Target, PTS sugar transporter subunit IIB from Clostridia (possibly one domain of the full protein): MKIITVCGMGLGTSLMMKMNIESVLKKLGKSAQIDNVDLGSIKGVDADLIIASKEMETRLNSLKCPKIFINNLIDQSELEQKLRDFFKN
Binder, the starting nanobody (VHH) of 116 residues: EVQLVESGGGLVQAGGSLGLSCSASGLTFEDYRFGWYRQAPGKQREFVARIWIVGQTDYADTVKGRFTISRDNAKNTVYLQMNSLKPEDTAVYYCSSYKYGVGTYWGQGTLVTVSS

This is the structural model for those sequences.
């Protein structure tokens, strides 16, 4: 399955978000392909899930792909809970 | 109203094959991942197969190499091809749909009986 992270202007945290997602997936016993995509390219991408910071919500709401928004990118507890819910069934 | 309707269940001899279908209505089919689960008498429902939005598949170890899940977005239909059937595959098979933020929908189930 494929996860997309979205890089915002002035945010050099795409690698950190990818590493956090990988860490949580390992804890959950799950695997995924994780790619970072900028806002200019996001409309043409097929994915099972988009993960982005909460600030991006208004820019991404029109996309049909399922989306998870994270309020605090440093807090793995939020990411873990939302990914656990996503992988339920 | 979301509806998932399974069909194709029946009686088959061990070693035989059977194809199941799941027709989905009341949802935007391409936005959902789908799965098959089964429940044998007196047992808890167990995972069989899953197909992701991008088309990748997952299988329970007990069915790998024998079962194939597929989807046809144009027909709003999910399929489960079951080959090399065993008596242990006897169960009610349920189609499921999942979308984050919406939740899970279940079909009514279709009975598969594999005789030895």
């Amino acid at each position: 399955m494929k996860i997309i992270t979205v890089c915002g202007m002035g945010l050099g945290t795409s690698l950190m978000m990818k590493m956090n997602i990988e860490s949580v997936l390992k804890k959950l016993g799950k695997s995924a392909q994780i790619d970072n995509v900028d806002l200019g390219s996001i409309k043409g991408v097929d994915a099972d899930l988009i993960i982005a910071s909460k600030e991006m919500e208004t820019r991404l709401n029109s996309l049909k792909c399922p989306k998870i928004f994270i309020n605090n990118l440093i807090d793995q507890s939020e990411l873990e809970q939302k990914l656990r819910d996503f992988f339920k069934n | 109203e979301v509806q998932l309707v399974e069909s194709g269940g029946g009686l088959v001899q061990a070693g035989g094959s059977l194809g199941l279908s799941c027709s989905a209505s009341g949802l935007t089919f391409e936005d959902y991942r789908f799965g098959w689960y089964r429940q044998a008498p007196g047992k808890q429902r167990e995972f069989v197969a899953r197909i992701w939005i991008v088309g990748q598949t997952d299988y329970a170890d007990t069915v790998k190499g024998r079962f194939t899940i597929s989807r046809d977005n144009a027909k709003n239909t999910v399929y489960l091809q079951m080959n090399s059937l065993k008596p242990e595959d006897t169960a009610v098979y349920y189609c499921s749909s999942y979308k984050y933020g919406v939740g899970t929908y279940w079909g009514q189930g279709t009975l598969v009986t594999v005789s030895s």

Subunits of this family relay a phosphate group to sugars as they are taken up by bacteria. Residues of both chains were numbered sequentially along the sequences shown, so the nanobody positions do not follow an antibody numbering scheme. Structures and outcomes alike were computed rather than measured, and no assay was performed; whether any of these nanobodies binds is unknown.

In the starting model, the binder faced a surface made of several separate stretches of the target: the N-terminal residues Met1 and Lys2, the loop Asp46-Ala47-Asp48, the segment around Pro66 and Ile68, and the C-terminal end from Asp85 to Asn89. The surface was mixed in character, with the aromatic rings of Phe86 and Phe87 lying among charged residues and exposed backbone. Three binder loops shared it. In CDR1, the side chain of Arg33 hydrogen-bonded to the backbone of target Phe86 and Asn89. In CDR2, Trp52 lay against target Met1, Asp48, Phe86 and Phe87, while Ile53 and Val54 each made a hydrogen bond to target Asp48 through their own backbone. Ile53 also touched target Pro66, and the side chain of Gln56 reached the backbone of target Met1. In CDR3, Tyr98 hydrogen-bonded to the backbone of target Asp85 and contacted Phe86, and Tyr100 rested on Ile68 and Phe86. Each candidate below was built on the best design up to that point, called the template.

Consider first E30S, a mutation in CDR1, which was not predicted to change binding to the target. Glu30 of the binder had no lasting contact with the target, and neither did the serine that replaced it. The exchange removed a negative charge, but at a position that appeared to lie outside the interface, which probably explains the indifference. The template was left as it was.

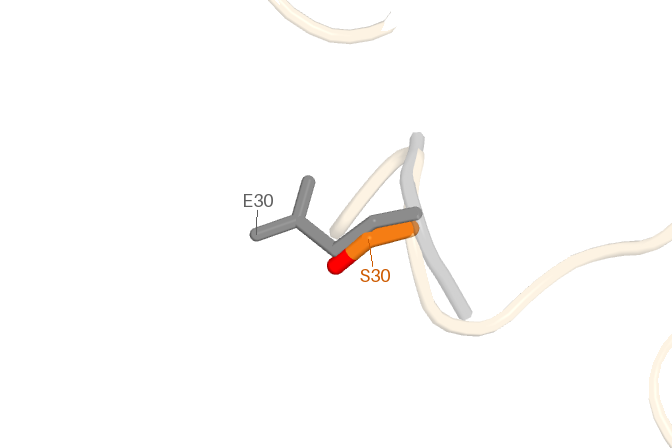
E30S in CDR1 of the binder, with the old side chain in gray and the new one in orange; target residues would be blue, but none lies close enough to be drawn. Dashes in these pictures mark polar contacts in a single prediction; the text follows the consensus of the predictions, so the two can differ.

The likely effect of W52Y, in CDR2, was that binding became much weaker, according to the prediction. Trp52 covered target Met1, Asp48, Phe86 and Phe87, and so linked the N-terminus of the target to its C-terminal aromatic pair. Tyrosine is also aromatic, but it is smaller and carries a polar hydroxyl group. The loss of buried surface may have been the cause, although the tyrosine variant could not be placed reliably and its own contacts cannot be read. The mutation was not carried forward.

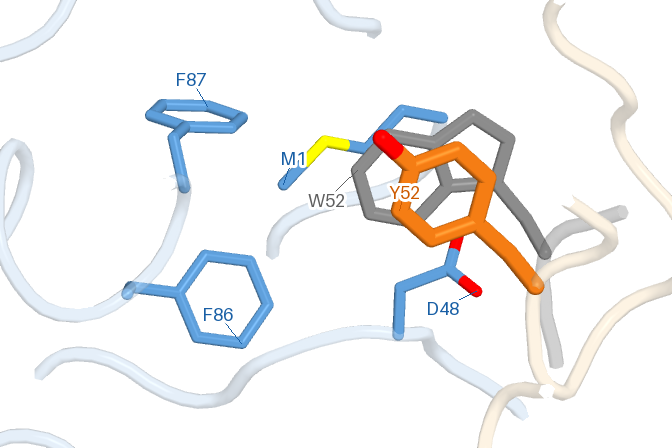
W52Y in CDR2 of the binder, shown with target Met1, Asp48, Phe86 and Phe87.

Following Y98R/Y100L, a pair of mutations in CDR3, the complex with the target was predicted to be more stable, and the pair entered the template. Tyr98 had hydrogen-bonded to the backbone of target Asp85 and touched Phe86. Arg98 hydrogen-bonded to the backbone of both Asp85 and Lys88, lay along Lys88, and formed a salt bridge with Asp85. Leu100 kept the contacts of Tyr100 with target Ile68 and Phe86 and added Pro66. Elsewhere, binder Asp31 gained a salt bridge with target Lys64 and Tyr37 came to rest on Asn89, while Ile53 lost its side-chain contact with Asp48. The new opposite-charge pair at Asp85 is a plausible source of the gain, but two mutations were made together and this candidate could not separate them.

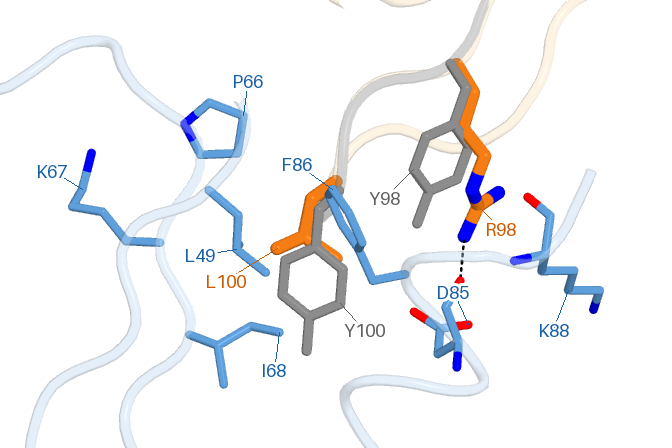
Y98R and Y100L in CDR3 of the binder, shown with target Pro66, Ile68, Asp85, Phe86 and Lys88 among the neighbouring residues.

Affinity of the binder for the target following V54F, in CDR2, was predicted to decrease with the template as reference. Val54 sat against target Asp46, Ala47 and Asp48, and its backbone hydrogen-bonded to Asp48. Phenylalanine is much bulkier than valine and may have been too large for this loop. The variant had no dependable placement, so it is not known which contacts survived. Valine was retained.

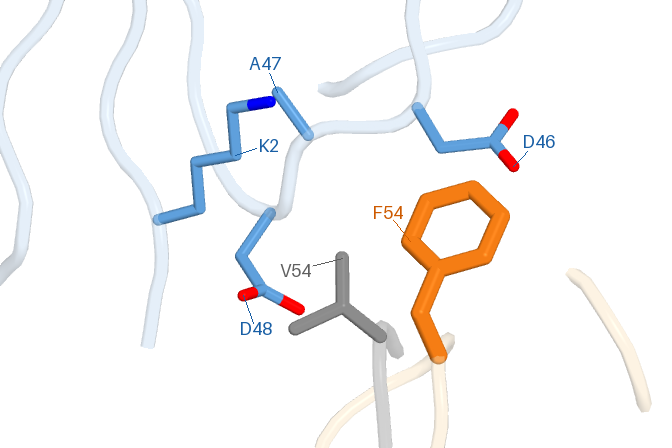
V54F in CDR2 of the binder, shown with target Lys2, Asp46, Ala47 and Asp48.

The next candidate carried I53N, also in CDR2, and the mutation was predicted to hurt binding to the target severely. Ile53 touched target Pro66 with its side chain and hydrogen-bonded to Asp48 through its backbone. Any residue has a backbone that could in principle make the second contact, so the difference probably lay in the side chain, where a polar amide replaced a hydrophobic group beside a proline. The asparagine variant was not modelled with confidence, and the template stayed unchanged.

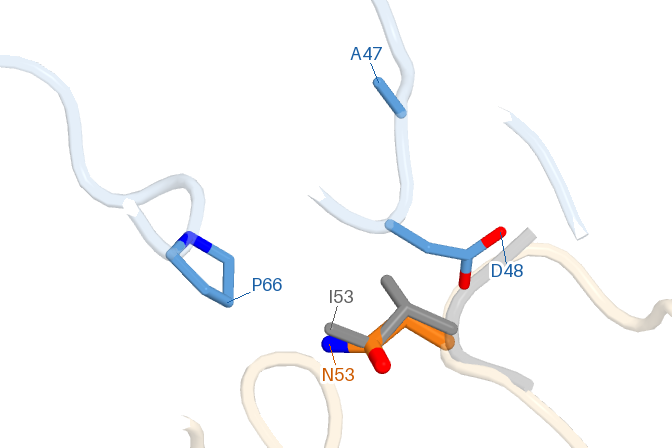
I53N in CDR2 of the binder, laid onto the pose of the earlier design and shown with target Ala47, Asp48 and Pro66.

The likely effect of D31E, in CDR1, was that binding became stronger, again as a prediction, and the mutation was kept. The contacts did not account for this. Asp31 had formed a salt bridge with target Lys64, whereas Glu31, with the same charge on a side chain one carbon longer, made only a marginal contact with that lysine. Read by contacts alone, the exchange would have looked like a loss. The negative charge near Lys64 was at least preserved, but the reason for the improvement remained open.

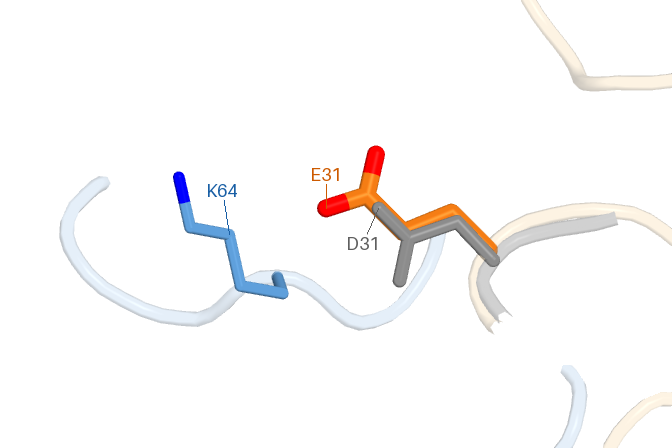
D31E in CDR1 of the binder, shown with target Lys64.

Following R50M, in CDR2, the complex was predicted to be far less stable, and the mutation was dropped. The only interaction recorded for Arg50 in this template was an unfavourable one, its positive charge lying close to that of target Lys30. Removing the charge might therefore have been expected to help. The listed contacts do not explain the large loss, and the methionine variant, which lacked a trustworthy pose, did not clarify it.

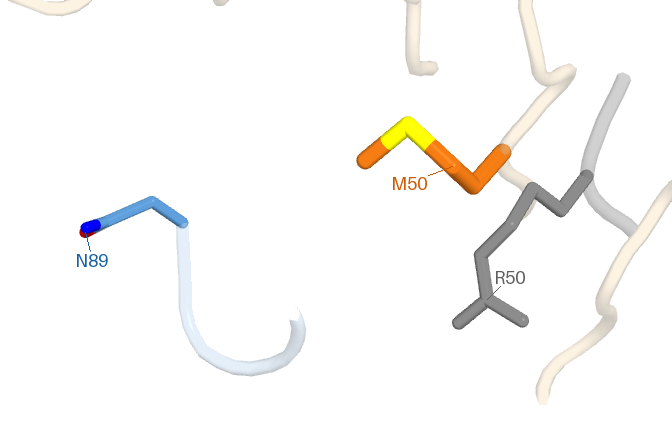
R50M in CDR2 of the binder, shown with target Asn89.

Affinity of the binder for the target following T104H, near the end of CDR3, was predicted to fall sharply relative to the template. Thr104 was a small polar residue that both touched target Asn89 and hydrogen-bonded to it. Histidine can also form hydrogen bonds, so its greater size is the more likely difficulty, although the model gave no settled position for it. The template kept its threonine.

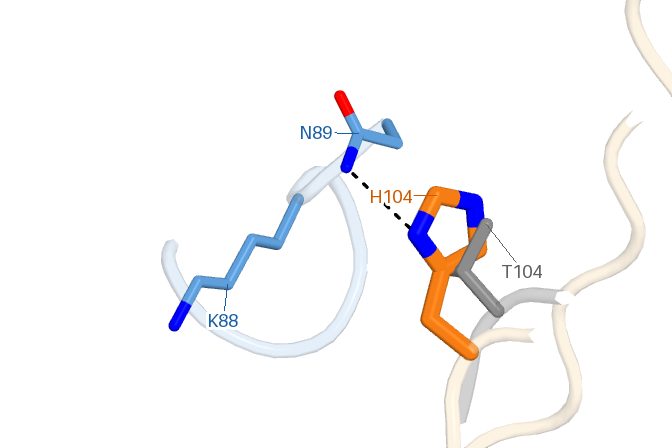
T104H in CDR3 of the binder, shown with target Lys88 and Asn89.

The following candidate combined E31G in CDR1 with V54I in CDR2, and together they were predicted to hurt binding to the target. Gly31 lost the slight contact that Glu31 had with target Lys64. Ile54 kept every contact of Val54, including the backbone hydrogen bond to Asp48, and added one with Lys2. The contacts thus point, if anywhere, to the loss of the acidic side chain at position 31, but the two mutations were not tested apart and the blame cannot be assigned. Neither was adopted.

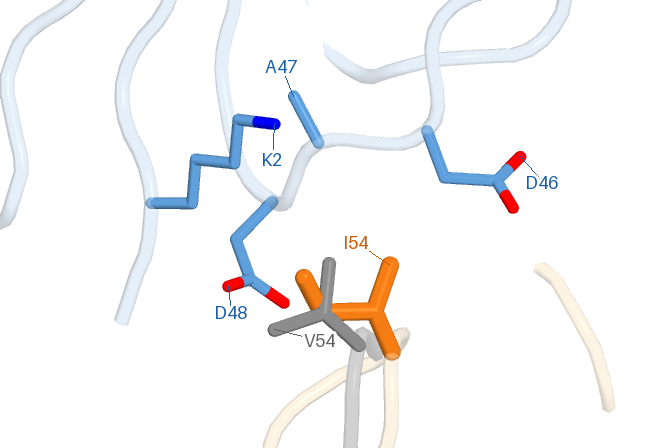
V54I in CDR2 of the binder, shown with target Lys2, Asp46, Ala47 and Asp48.

The likely effect of V54T/T104G, which joined a CDR2 mutation to one in CDR3, was that binding became weaker in the prediction. Thr54 preserved the contacts of Val54 with target Asp46, Ala47 and Asp48, and formed an additional hydrogen bond with Asp48. Gly104, having no side chain, lost both the hydrogen bond and the contact that Thr104 had made with target Asn89. That loss may have mattered more than the gain at position 54, but the pair was tested only as a pair. The template was not altered.

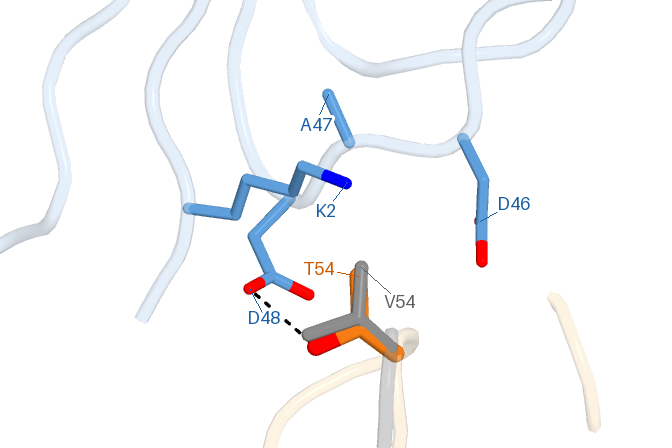
V54T in CDR2 of the binder, shown with target Lys2, Asp46, Ala47 and Asp48.

Following L100Y, in CDR3, the complex with the target was predicted to be more stable, and the mutation joined the template. It restored the tyrosine of the starting design, now beside Arg98. Leu100 had touched target Pro66, Ile68 and Phe86; Tyr100 gave up Pro66 and gained Asp85. Around it, binder Tyr37 hydrogen-bonded to the backbone of Asn89, Ile53 regained its side-chain contact with Asp48, and Arg50 no longer lay close to Lys30. Arg33, on the other hand, lost its hydrogen bond to the backbone of Asn89. A larger, aromatic side chain may simply have suited the surface around Phe86 better. The result also suggests that Y100L had not been the helpful half of the earlier pair.

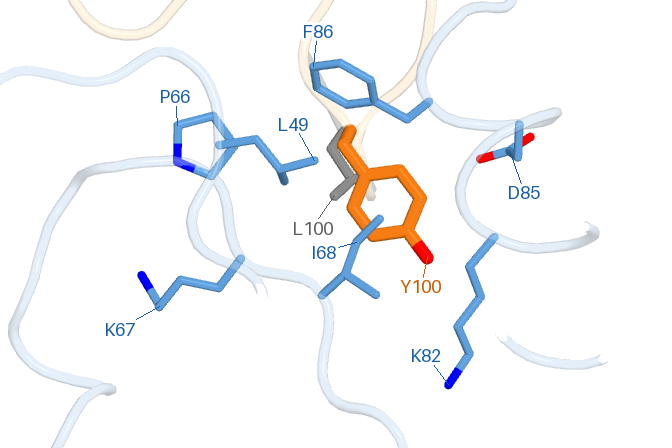
L100Y in CDR3 of the binder, shown with target Pro66, Ile68, Lys82, Asp85 and Phe86 among the neighbouring residues.

Affinity of the binder for the target following I53H, in CDR2, was predicted to decrease greatly with the template as reference. Ile53 again touched target Asp48 and Pro66 and hydrogen-bonded to Asp48 through its backbone. Histidine is of considerable size but polar, which suggests, as asparagine had, that this position called for a hydrophobic side chain. No reliable pose was obtained for the variant, and isoleucine remained in the template.

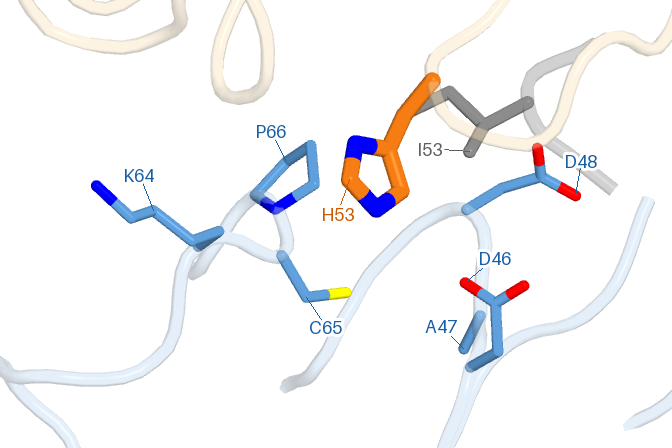
I53H in CDR2 of the binder, shown with target Asp48, Lys64, Cys65 and Pro66 among the neighbouring residues.

K99R, in CDR3, came next, and it was predicted to help binding to the target; the arginine was therefore carried forward. Lys99 had made no lasting contact. Arg99 hydrogen-bonded to the backbone of target Lys64 and lay against Pro66, although its positive charge came close to that of Lys67. Elsewhere, Val54 lost a contact with Lys2. Lysine and arginine carry the same charge, so the benefit probably came from the arginine group's greater capacity for hydrogen bonding and surface contact.

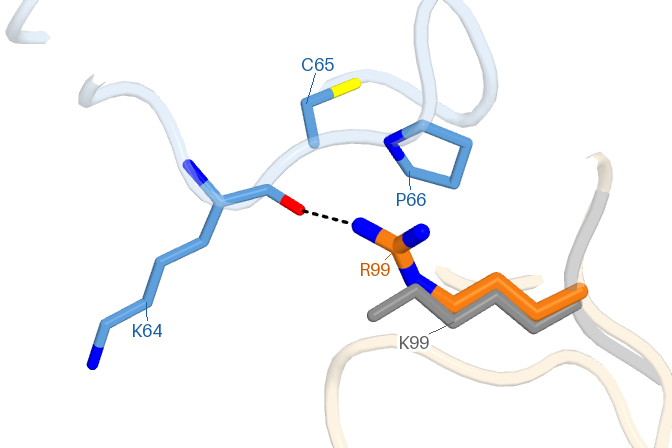
K99R in CDR3 of the binder, shown with target Lys64, Cys65 and Pro66.

The likely effect of R98L, in CDR3, was a much weaker predicted complex, and the mutation was rejected. Arg98 had made the salt bridge with target Asp85, hydrogen bonds to the backbone of Asp85 and Lys88, and a contact along Lys88. Leu98 retained none of these and touched only Asn89. Neighbours were disturbed as well: Arg33 lost its hydrogen bond to the backbone of Lys88, Arg99 its contact with Pro66, and Tyr100 its contact with Lys82, while Val54 regained Lys2. Leucine can neither pair with an acid nor hydrogen-bond through its side chain, which probably accounts for much of the loss.

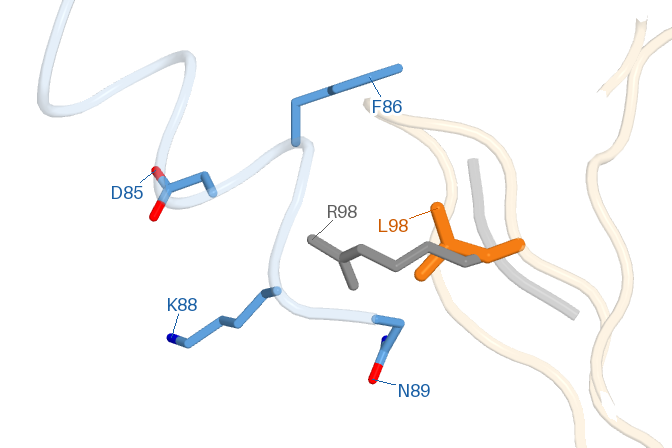
R98L in CDR3 of the binder, shown with target Asp85, Phe86, Lys88 and Asn89.

Following W52R, in CDR2, the complex was predicted to be far less stable than the template, which was retained. Trp52 still covered target Met1, Asp48, Phe86 and Phe87. Arginine might have been drawn to Asp48, but it is charged and not aromatic, and was probably a poor substitute beside the two phenylalanines. The variant itself was not placed convincingly.

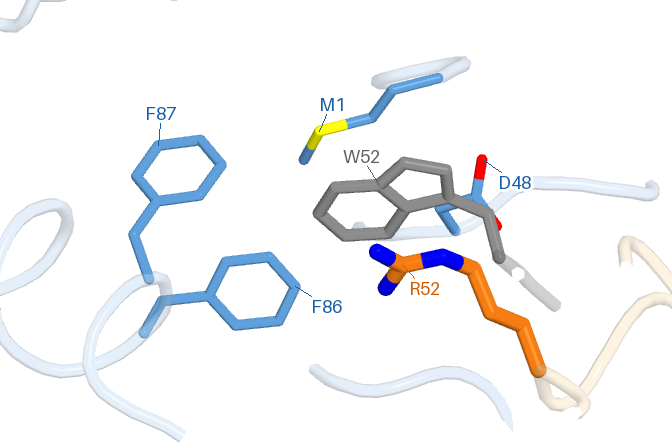
W52R in CDR2 of the binder, shown with target Met1, Asp48, Phe86 and Phe87.

Affinity of the binder for the target following E30S, now examined in CDR1 of the improved template, was predicted to be maintained. Glu30 had by this point acquired a glancing contact with target Lys64, which Ser30 did not keep. So weak a contact probably contributed little, and the template was not changed.

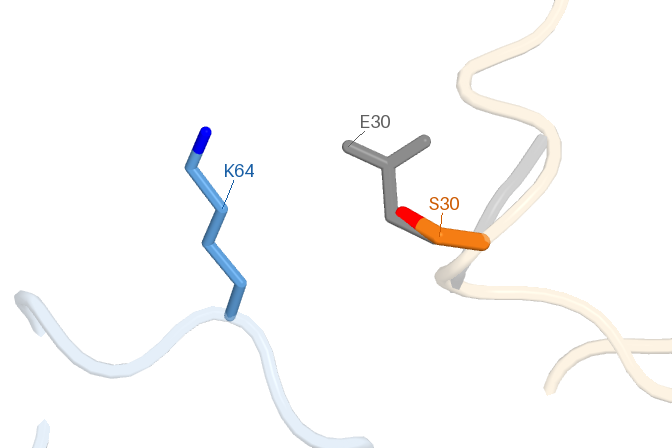
E30S in CDR1 of the later template, shown with target Lys64.

R98Y, in CDR3, restored the original tyrosine at that position, and it was predicted to hurt binding to the target. Tyr98 recovered its hydrogen bond to the backbone of target Asp85 and its contact with Phe86, but the salt bridge with Asp85 and the interactions with Lys88 were gone. Arg33 also lost its hydrogen bond to the backbone of Lys88, and Thr104 its contact with Asn89. With Tyr100 unchanged, this candidate isolated position 98 and supported the view that the charge of arginine was useful opposite Asp85. Arginine stayed in the template.

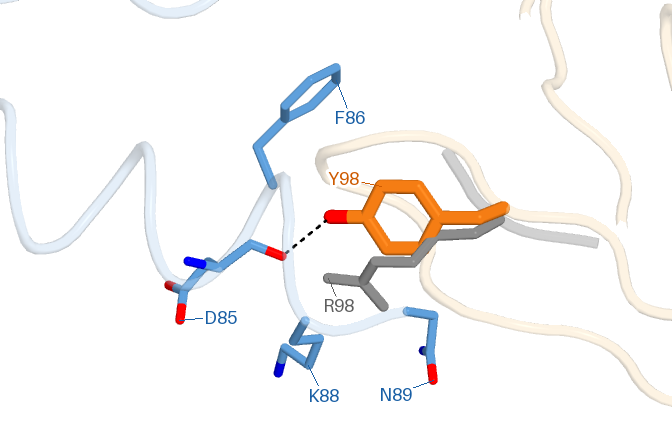
R98Y in CDR3 of the binder, shown with target Asp85, Phe86, Lys88 and Asn89.

The likely effect of R50I, in CDR2, was that binding became much weaker, as far as the prediction can tell. In this template the side chain of Arg50 hydrogen-bonded to the backbone of target Asn89. Isoleucine, being hydrophobic, could not replace that bond, which offers a partial reason for the loss. The isoleucine variant had no firm pose, and the mutation was set aside.

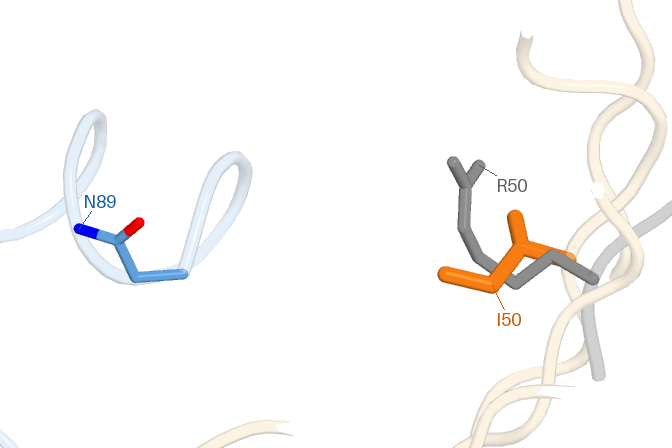
R50I in CDR2 of the binder, shown with target Asn89.

Following R33Q, in CDR1, the complex with the target was predicted to be far less stable, and arginine was kept. The side chain of Arg33 hydrogen-bonded to the backbone of target Phe86 and Lys88. Glutamine is polar and can form hydrogen bonds, but it is shorter and uncharged, and probably could not serve both sites. Its position was too uncertain to check this.

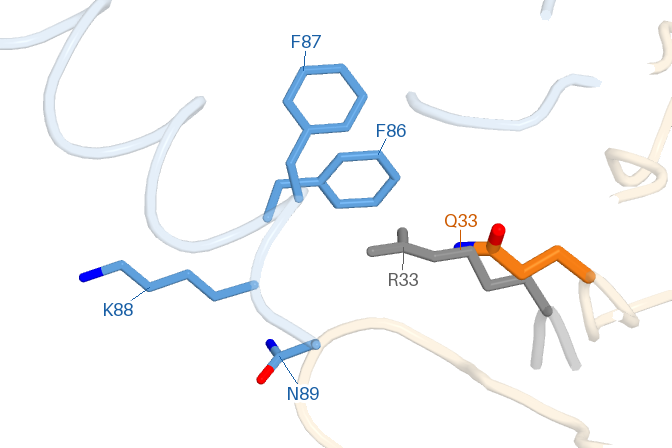
R33Q in CDR1 of the binder, shown with target Phe86, Phe87, Lys88 and Asn89.

The best design overall was therefore the template that had taken up K99R. It differed from the starting nanobody by D31E, Y98R and K99R, position 100 having returned to tyrosine, and it was predicted to bind far better than the start.

Final binder: EVQLVESGGGLVQAGGSLGLSCSASGLTFEEYRFGWYRQAPGKQREFVARIWIVGQTDYADTVKGRFTISRDNAKNTVYLQMNSLKPEDTAVYYCSSRRYGVGTYWGQGTLVTVSS

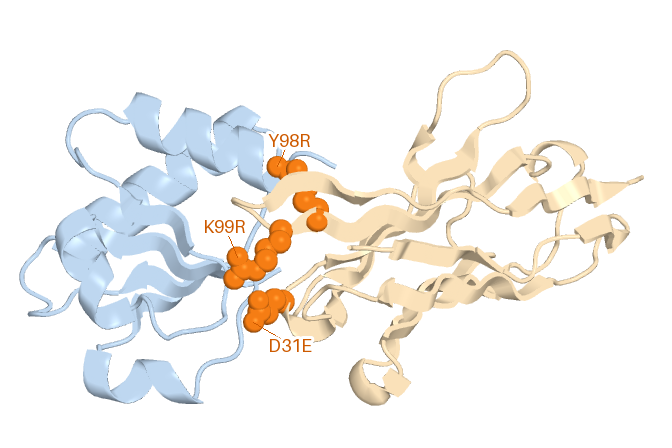
The whole final complex, with the target in pale blue, the binder in pale orange, and the side chains that differ from the starting design as orange spheres.

Taken together, the predictions favoured a binder that answered each part of this surface with a different chemistry. Along the C-terminal end of the target, they favoured arginines that reached exposed backbone. Arg33 and Arg98 did so, and Arg98 also paired with the acid Asp85; tyrosine at position 98 was worse and leucine far worse. Arg50 appeared equally hard to replace, since methionine and isoleucine both failed badly, though its contacts explained this only in part. Arg99 was favoured over lysine near Lys64 and Pro66.

Among these polar contacts, the aromatic and hydrophobic positions were strict. Trp52 was favoured over both tyrosine and arginine against Met1, Phe86 and Phe87, and Ile53 over asparagine and histidine beside Pro66. Tyrosine was favoured over leucine at position 100 when arginine occupied position 98. A small residue was favoured at position 104, where threonine met Asn89 and histidine was strongly disfavoured; glycine was tested only together with V54T. At position 54, phenylalanine was disfavoured, but isoleucine and threonine were tested only in combination and remain unresolved.

In CDR1, glutamate was preferred to aspartate at position 31 for reasons the contacts did not reveal, and position 30 tolerated serine in both templates. For this target, the predictions thus advise against polar or charged replacements at positions 52 and 53, against the loss of the arginines at 33, 50 and 98, and against bulk at 54 and 104.